The target was a response regulatory domain-containing protein from Pseudomonadota.

Target sequence: MMSPKKKILVIDDDEAVFGFLHIKIGYLYELVTTTEPELALDLAVSEAPDLVLCDIDMPGKSGGDLAVEFLECEALRHIPFAYLTSFVSPQEVRDLRGNVGGRRGLAKTTQAPEMIQIIEQLLH

Starting binder sequence: SEKEEIRELIPILFDILDKVAEEYFREKRKKSKSPKAKRKIAILKALIPIVVALLFYLKRKLQ

The two are predicted to dock like this:
Amino acid sequence: MMSPKKKILVIDDDEAVFGFLHIKIGYLYELVTTTEPELALDLAVSEAPDLVLCDIDMPGKSGGDLAVEFLECEALRHIPFAYLTSFVSPQEVRDLRGNVGGRRGLAKTTQAPEMIQIIEQLLH
Amino acid sequence: SEKEEIRELIPILFDILDKVAEEYFREKRKKSKSPKAKRKIAILKALIPIVVALLFYLKRKLQ
């Protein structure tokens, strides 16, 4: 009997990201997605995700702004928060030892096995 | 068999998806975009869901 899937909240203004994430990792994780960063905190409260993956460069409210908001929210600060970024390749993230913009990061184009490995590290 | 052929195609399509996505994001990161670059971005963006749909279809055939 399989354990219930861990739930990942994905915040990215480019909806193209959601389809390729679903095919790559949706069989292991439940993905809750939004293109609207303004809705992120409400979704996190209602969905109670186990991990947040957030794009850095979004119009209006950046990933960095959201990271601060999650830390400042008592109900949400316990949830791991990492960047999902197109600014760097998977190799560049490895060169930065997983640190992107002062937080753990994951390149959007990371191949599924490595993506799963990084997500599992974040969930522990 | 048909299932064996499908199993051989899935890694190829994932490789294509990764390459299309990488090129899409590379083009989007550019600060200034020519009309030619904008067309390339649009084509790449349209290809992503097509490859995703094919992968979902093939994975269902293996079930």

All structures described here were predicted, and the binding outcomes were computed from them rather than measured.

In the first mutant, changing the binder's leucine 55 to arginine greatly decreased its predicted affinity for the target. Leu55, in the second helix, had rested against the target's Ile23. With arginine there, the complex could not be modelled reliably. A long, charged side chain was probably a poor partner for this nonpolar patch.

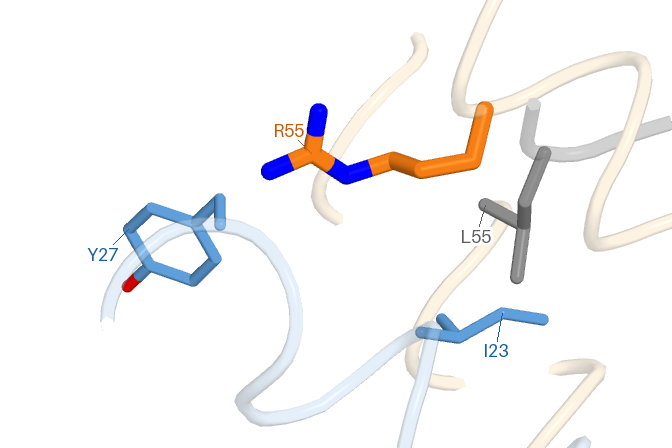
Leucine 55 to arginine near the target's Ile23 and Tyr27, with the old side chain gray, the new one orange and target residues blue. These views use one predicted model apiece and draw its polar contacts as dashes; the discussion ignores those that don't recur across predictions.

The predicted effect of changing leucine 55 to isoleucine together with lysine 59 to arginine was that binding became neither stronger nor weaker. Ile55 kept the contact with the target's Ile23. Lys59, also in the second helix, had only grazed the target's Ile23 and Tyr27, whereas Arg59 hydrogen-bonded to the Ile23 backbone. Elsewhere, the binder's Tyr24 gained contact with the target's Ala16, but the binder's Val52 lost Gly19 and its Phe56 lost His22 and Ile23. Gains and losses may have cancelled, and the starting design remained the incumbent, the best so far.

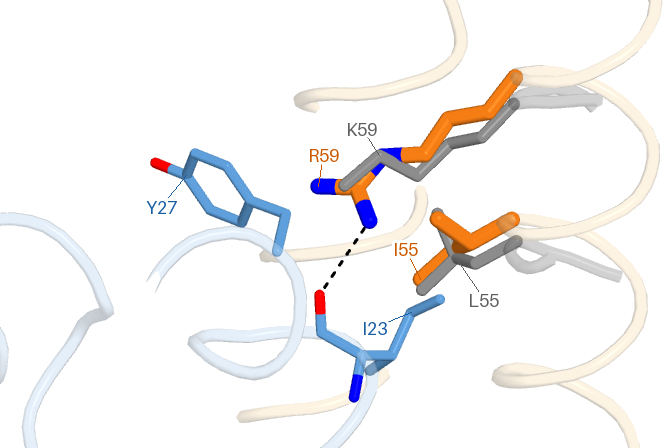
Leucine 55 to isoleucine and lysine 59 to arginine, with the target's Ile23 and Tyr27.

Predicted binding dropped sharply on substitution of tyrosine 24 to glutamine. In the binder's first helix, Tyr24 had both lain against the target's Asp14 and hydrogen-bonded to it. The mutant gave no dependable model of the complex. Glutamine can also donate hydrogen bonds, so the reach and rigid ring of tyrosine presumably mattered as well.

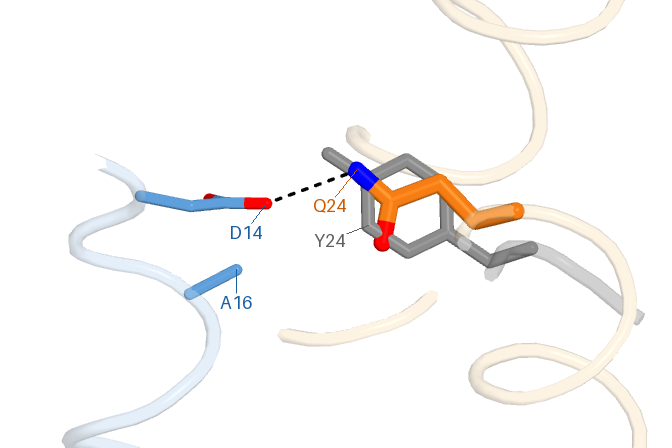
Tyrosine 24 to glutamine, with the target's Asp14 and Ala16.

Changing leucine 17 to glutamate greatly decreased the binder's computed affinity. This first-helix leucine had packed against the ring of the target's Phe20, and the mutant could not be placed on the target with any certainty. Burying a carboxylate against an aromatic face costs it favorable interactions with water, which plausibly contributed.

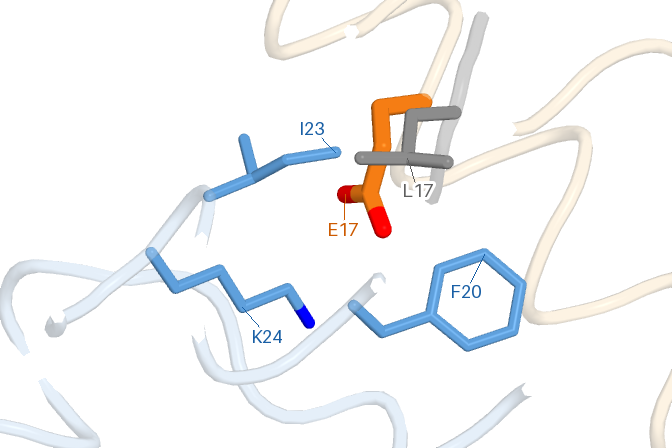
Leucine 17 to glutamate, with the target's Phe20, Ile23 and Lys24.

The expected effect of lysine 28 to alanine was weaker binding. Lys28, in the first helix, had formed a salt bridge with the target's Asp14. Alanine, short and uncharged, made no lasting contact with the target, suggesting that the charge pair had been useful.

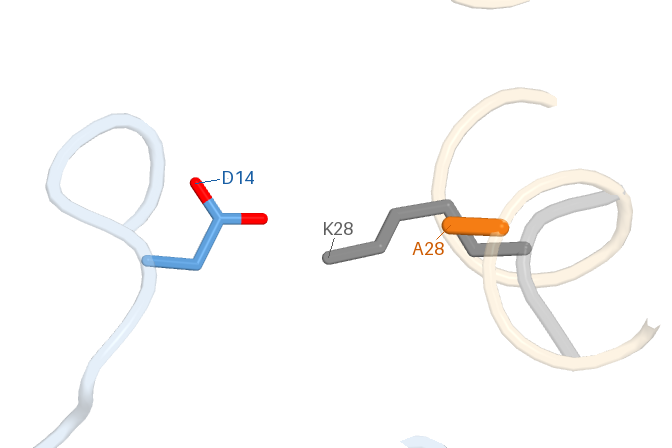
Lysine 28 to alanine, with the target's Asp14.

With isoleucine 48 changed to tyrosine, modelled binding fell steeply. Ile48, in the second helix, had only brushed the target's Ala16, yet the mutant yielded no trustworthy arrangement of the two proteins. A lightly engaged position need not have room to spare, and the bulky ring may have crowded the interface.

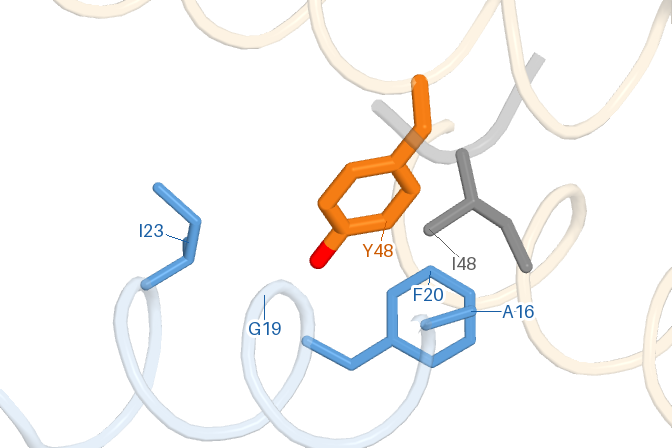
Isoleucine 48 to tyrosine, with the target's Ala16, Gly19, Phe20 and Ile23.

Changing lysine 33 to glutamate together with lysine 59 to arginine increased the binder's predicted affinity. Position 33 lay in a loop and had no persistent target contact with either side chain. Where Lys59 had made only glancing contacts, Arg59 packed against the target's Ile23 and hydrogen-bonded to its backbone, a role suited to arginine's long stem and several hydrogen-bond donors. Neither substitution was tested alone, however, so the gain belonged to the pair. Both were carried forward in the new incumbent.

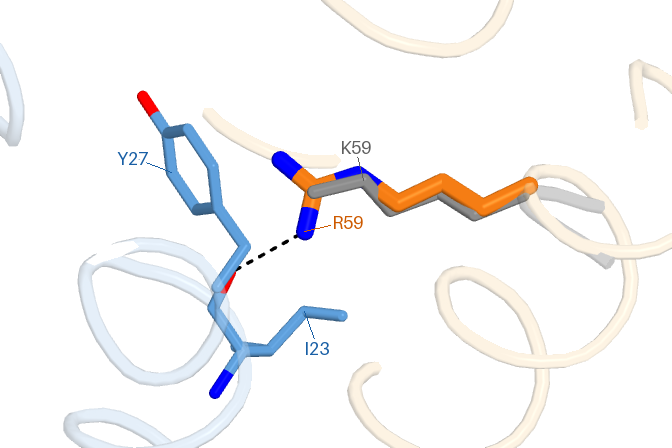
Lysine 59 to arginine, with the target's Ile23 and Tyr27.

The predicted effect of valine 52 to threonine was much weaker binding than in the incumbent. From the second helix, Val52 had contacted the target's Gly19, Phe20 and Ile23. Threonine retained only Ile23, and the binder's Arg59 also lost its packing against that residue. Threonine has nearly the shape of valine but carries a hydroxyl in place of one methyl, so this site appeared to require a wholly nonpolar side chain.

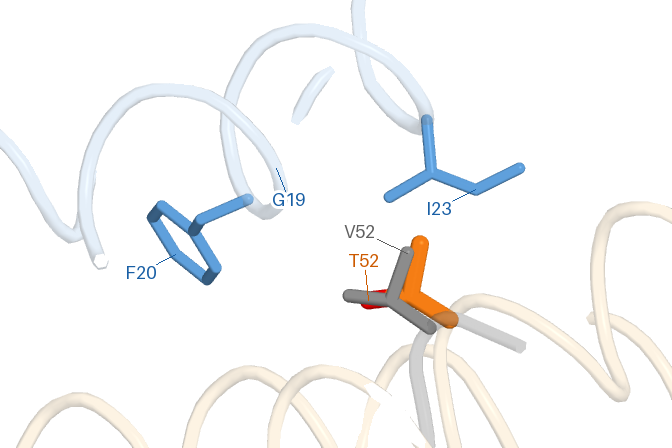
Valine 52 to threonine, with the target's Gly19, Phe20 and Ile23.

Computed binding declined when tyrosine 24 was changed to tryptophan. The larger ring lay against the target's Asp14 and Ala16, and the binder's Lys45 gained a salt bridge to Asp14, but the hydrogen bond from position 24 disappeared. Taken with the glutamine mutant, this suggested that the position needed both an aromatic ring and a well-placed donor, which tyrosine supplied together.

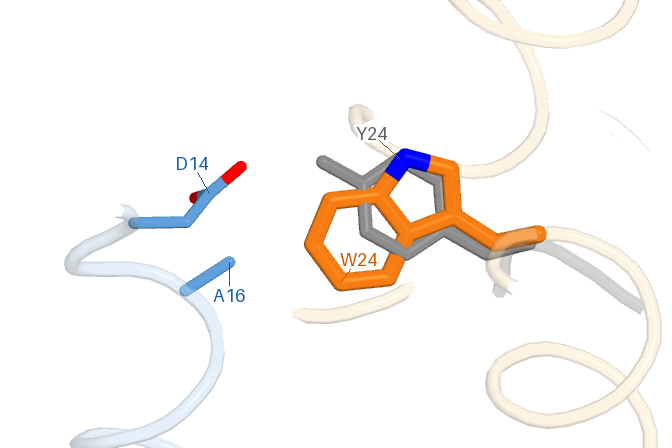
Tyrosine 24 to tryptophan, with the target's Asp14 and Ala16.

The substitution of leucine 17 to asparagine decreased the binder's modelled affinity. Asn17 kept leucine's contact with the target's Phe20, hydrogen-bonded to its backbone and reached Ile23. The binder's Val20 and Tyr24 also gained contact with Phe20, and its Ile48 with Ala16. However, the binder's Phe14 and Asp18 lost their packing and salt bridge, respectively, with the target's Lys24, and its Lys28 lost the salt bridge to Asp14. The polar side chain seemed to have shifted the interface, at a cost the new contacts did not repay.

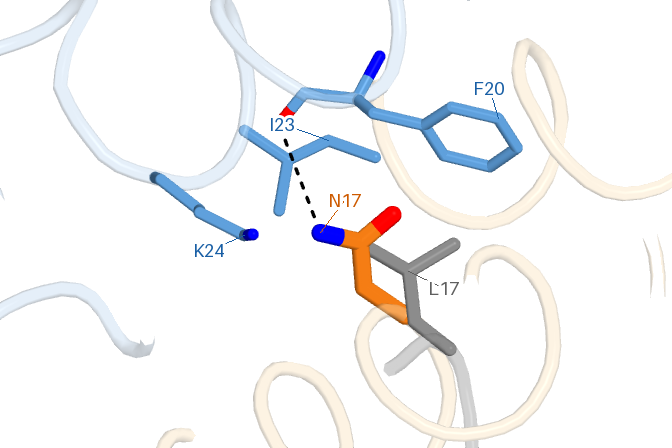
Leucine 17 to asparagine, with the target's Phe20, Ile23 and Lys24.

Changing isoleucine 48 to leucine was expected to make binding neither stronger nor weaker. In the incumbent, Ile48 lightly touched the target's Ala16 and Phe20, while leucine brushed only Ala16. The position apparently tolerated an aliphatic side chain of equal size, although it had not accepted tyrosine. Isoleucine was retained.

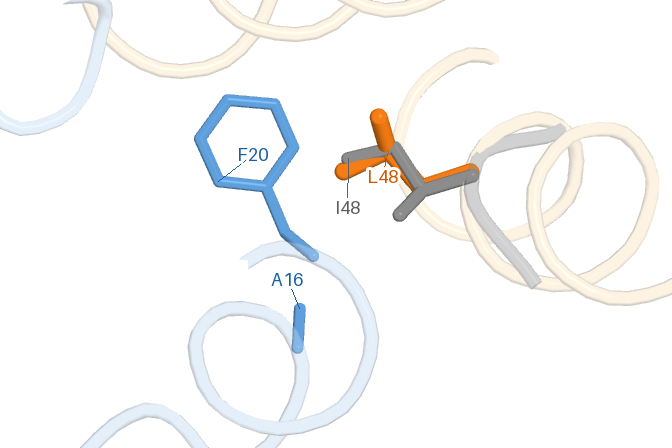
Isoleucine 48 to leucine, with the target's Ala16 and Phe20.

Given leucine 17 to valine and arginine 59 to glutamate together, predicted binding plummeted. No reliable model of the complex emerged. Valine is shorter than the leucine that had met the target's Phe20, and glutamate cannot donate the hydrogen bond that arginine had made to the Ile23 backbone. Either substitution, or both, could have been responsible.

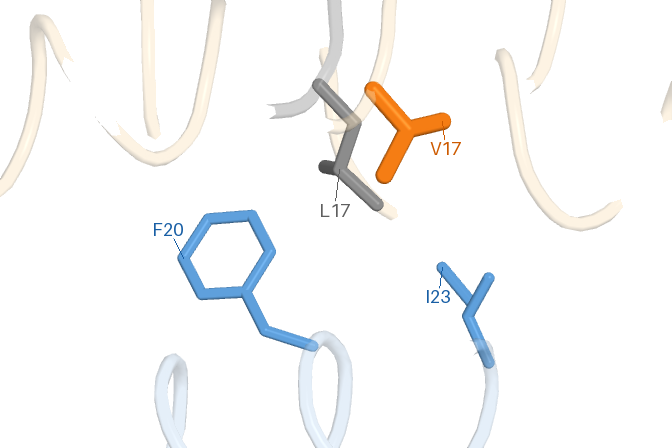
Leucine 17 to valine, with the target's Phe20 and Ile23.

Changing the binder's phenylalanine 14 to asparagine greatly decreased its computed affinity. This first-helix ring had covered the target's Ile23 and Lys24, whereas asparagine scarcely reached Ile23. The binder's Leu17 gained contact with Ile23, but that apparently could not replace the broad nonpolar surface of phenylalanine.

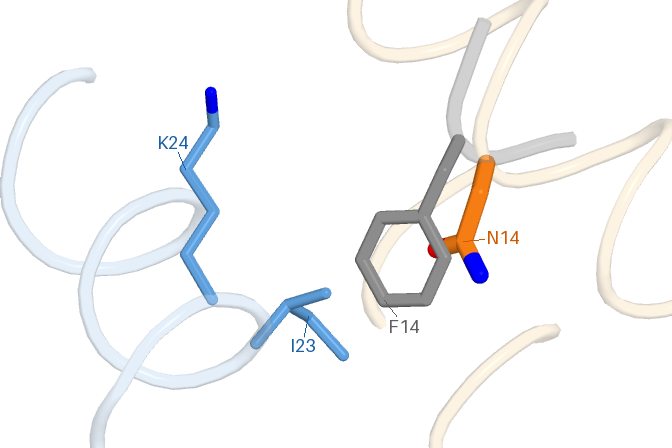
The binder's phenylalanine 14 to asparagine, with the target's Ile23 and Lys24.

The predicted effect of alanine 21 to isoleucine was much stronger binding. Ala21, in the first helix, had contacted only the target's Phe20. Isoleucine kept that contact and extended to Thr109, while the binder's Ile48 now packed against Phe20 too. Three contacts lapsed: the binder's Phe14 with Lys24, its Phe25 with Val17, and the packing of its Arg29 against Ser86. The larger hydrophobic side chain probably filled space that alanine had left empty, outweighing these losses. This mutant became the incumbent.

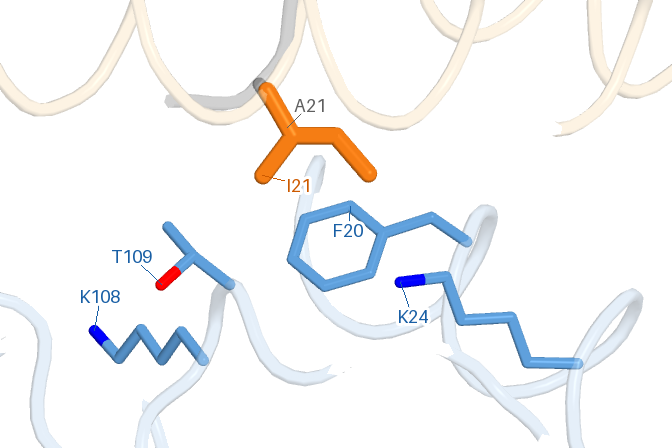
Alanine 21 to isoleucine, with the target's Phe20, Lys24, Lys108 and Thr109.

Modelled binding stayed about level when the binder's valine 20 was changed to isoleucine. Neither side chain at this first-helix position made sustained contact with the target, so the extra carbon presumably had little to act on. A salt bridge appeared between the binder's Lys45 and the target's Asp14 without evident benefit, and valine was kept.

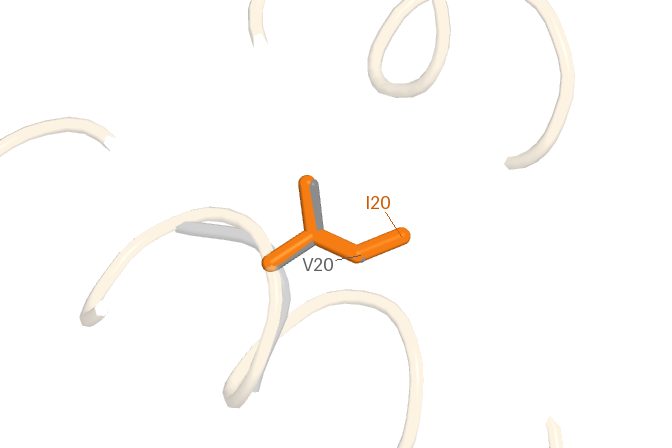
The binder's valine 20 to isoleucine, with no target residue near enough to be drawn.

The substitution of phenylalanine 25 to histidine severely decreased the binder's predicted affinity. From the first helix, Phe25 had nestled among the target's Phe20, Ser86 and Lys108. With histidine, the binder had no well-defined placement on the target. A smaller, more polar ring was probably unable to fill this site as phenylalanine had.

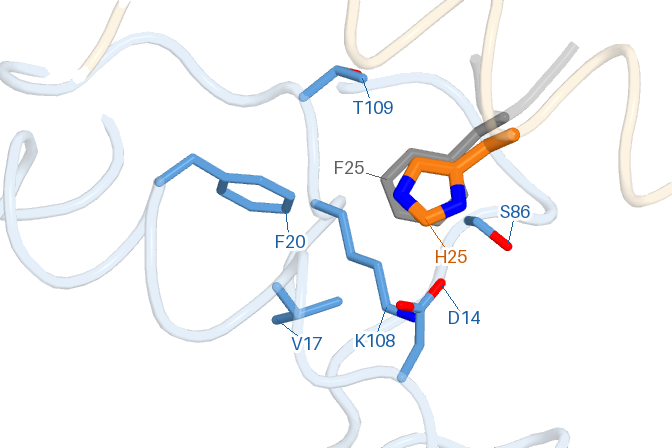
Phenylalanine 25 to histidine, with the target's Asp14, Val17, Phe20, Ser86, Lys108 and Thr109.

The computed effect of arginine 26 to serine was that binding became neither stronger nor weaker. Although it directly followed Phe25 in the first helix, position 26 did not consistently touch the target with either side chain. Its length and charge thus seemed dispensable, and the incumbent stood.

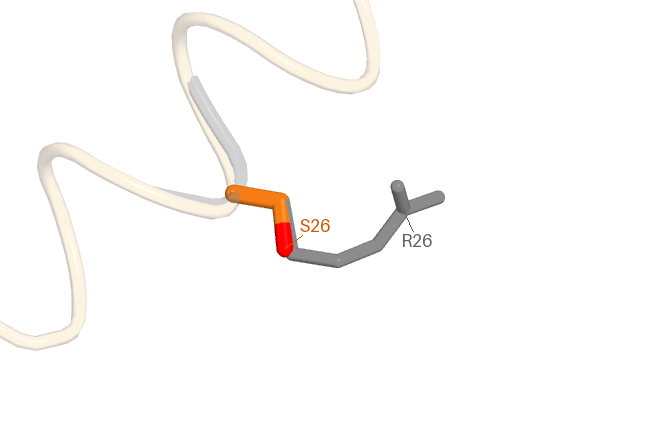
Arginine 26 to serine, with no target residue near enough to be drawn.

Predicted binding rose when proline 49 was changed to alanine. Neither residue at this second-helix position had a stable target contact, and the only gain was that the binder's Phe14 again packed against the target's Lys24. The local contacts did not explain the result. Proline lacks a backbone amide hydrogen and tends to bend helices, so alanine may have steadied the helix bearing Ile48 and Val52. The substitution was kept.

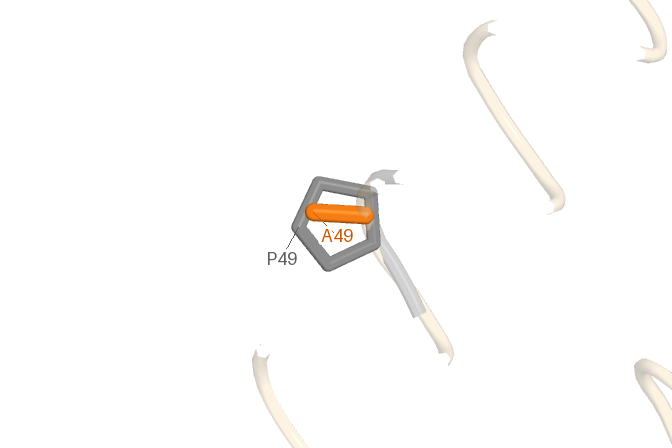
Proline 49 to alanine, with no target residue near enough to be drawn.

That mutant was the best design overall, combining alanine 21 to isoleucine, lysine 33 to glutamate, proline 49 to alanine and lysine 59 to arginine. Its interface was modelled with confidence, and it was predicted to bind far better than the starting design.

Final binder sequence: SEKEEIRELIPILFDILDKVIEEYFREKRKKSESPKAKRKIAILKALIAIVVALLFYLRRKLQ

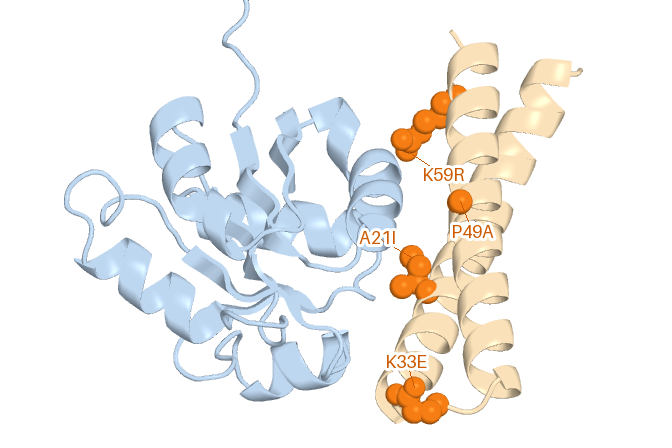
The whole final complex, with the target pale blue, the binder pale orange and side chains that differ from the start shown as orange spheres.

Above all, the predictions favored close hydrophobic cover of the target helix bearing Phe20 and Ile23. The binder's Ile21, Phe25, Ile48 and Val52 surrounded Phe20, while its Phe14, Val52, Leu55 and Phe56 met Ile23. Phenylalanine was preferred at binder positions 14 and 25, a larger aliphatic side chain than alanine at 21, valine at 52, and leucine or isoleucine at 48 and probably at 55. Leucine also remained the best choice tried at 17, although it was not among the final contacts.

Around this core, the models favored matched polar partners. The target's Asp14 was best served by a tyrosine at binder position 24 and a positive charge at 28. Arg59, adopted together with Glu33, hydrogen-bonded to the target's Ile23 backbone and packed against Ile23 and Tyr27. Other polar links persisted but were never tested directly: the binder's Asp18 with Lys24, its Lys45 with Glu15, and its Arg29 with the Ser86 backbone. Within the binder's second helix, alanine was preferred to proline at 49, whereas the substitutions at 20 and 26 made little difference. The predictions argued against polar or charged side chains at binder positions 14, 17, 25, 52 and 55, a bulky ring at 48, and any loss of the hydrogen bond or salt bridge to the target's Asp14.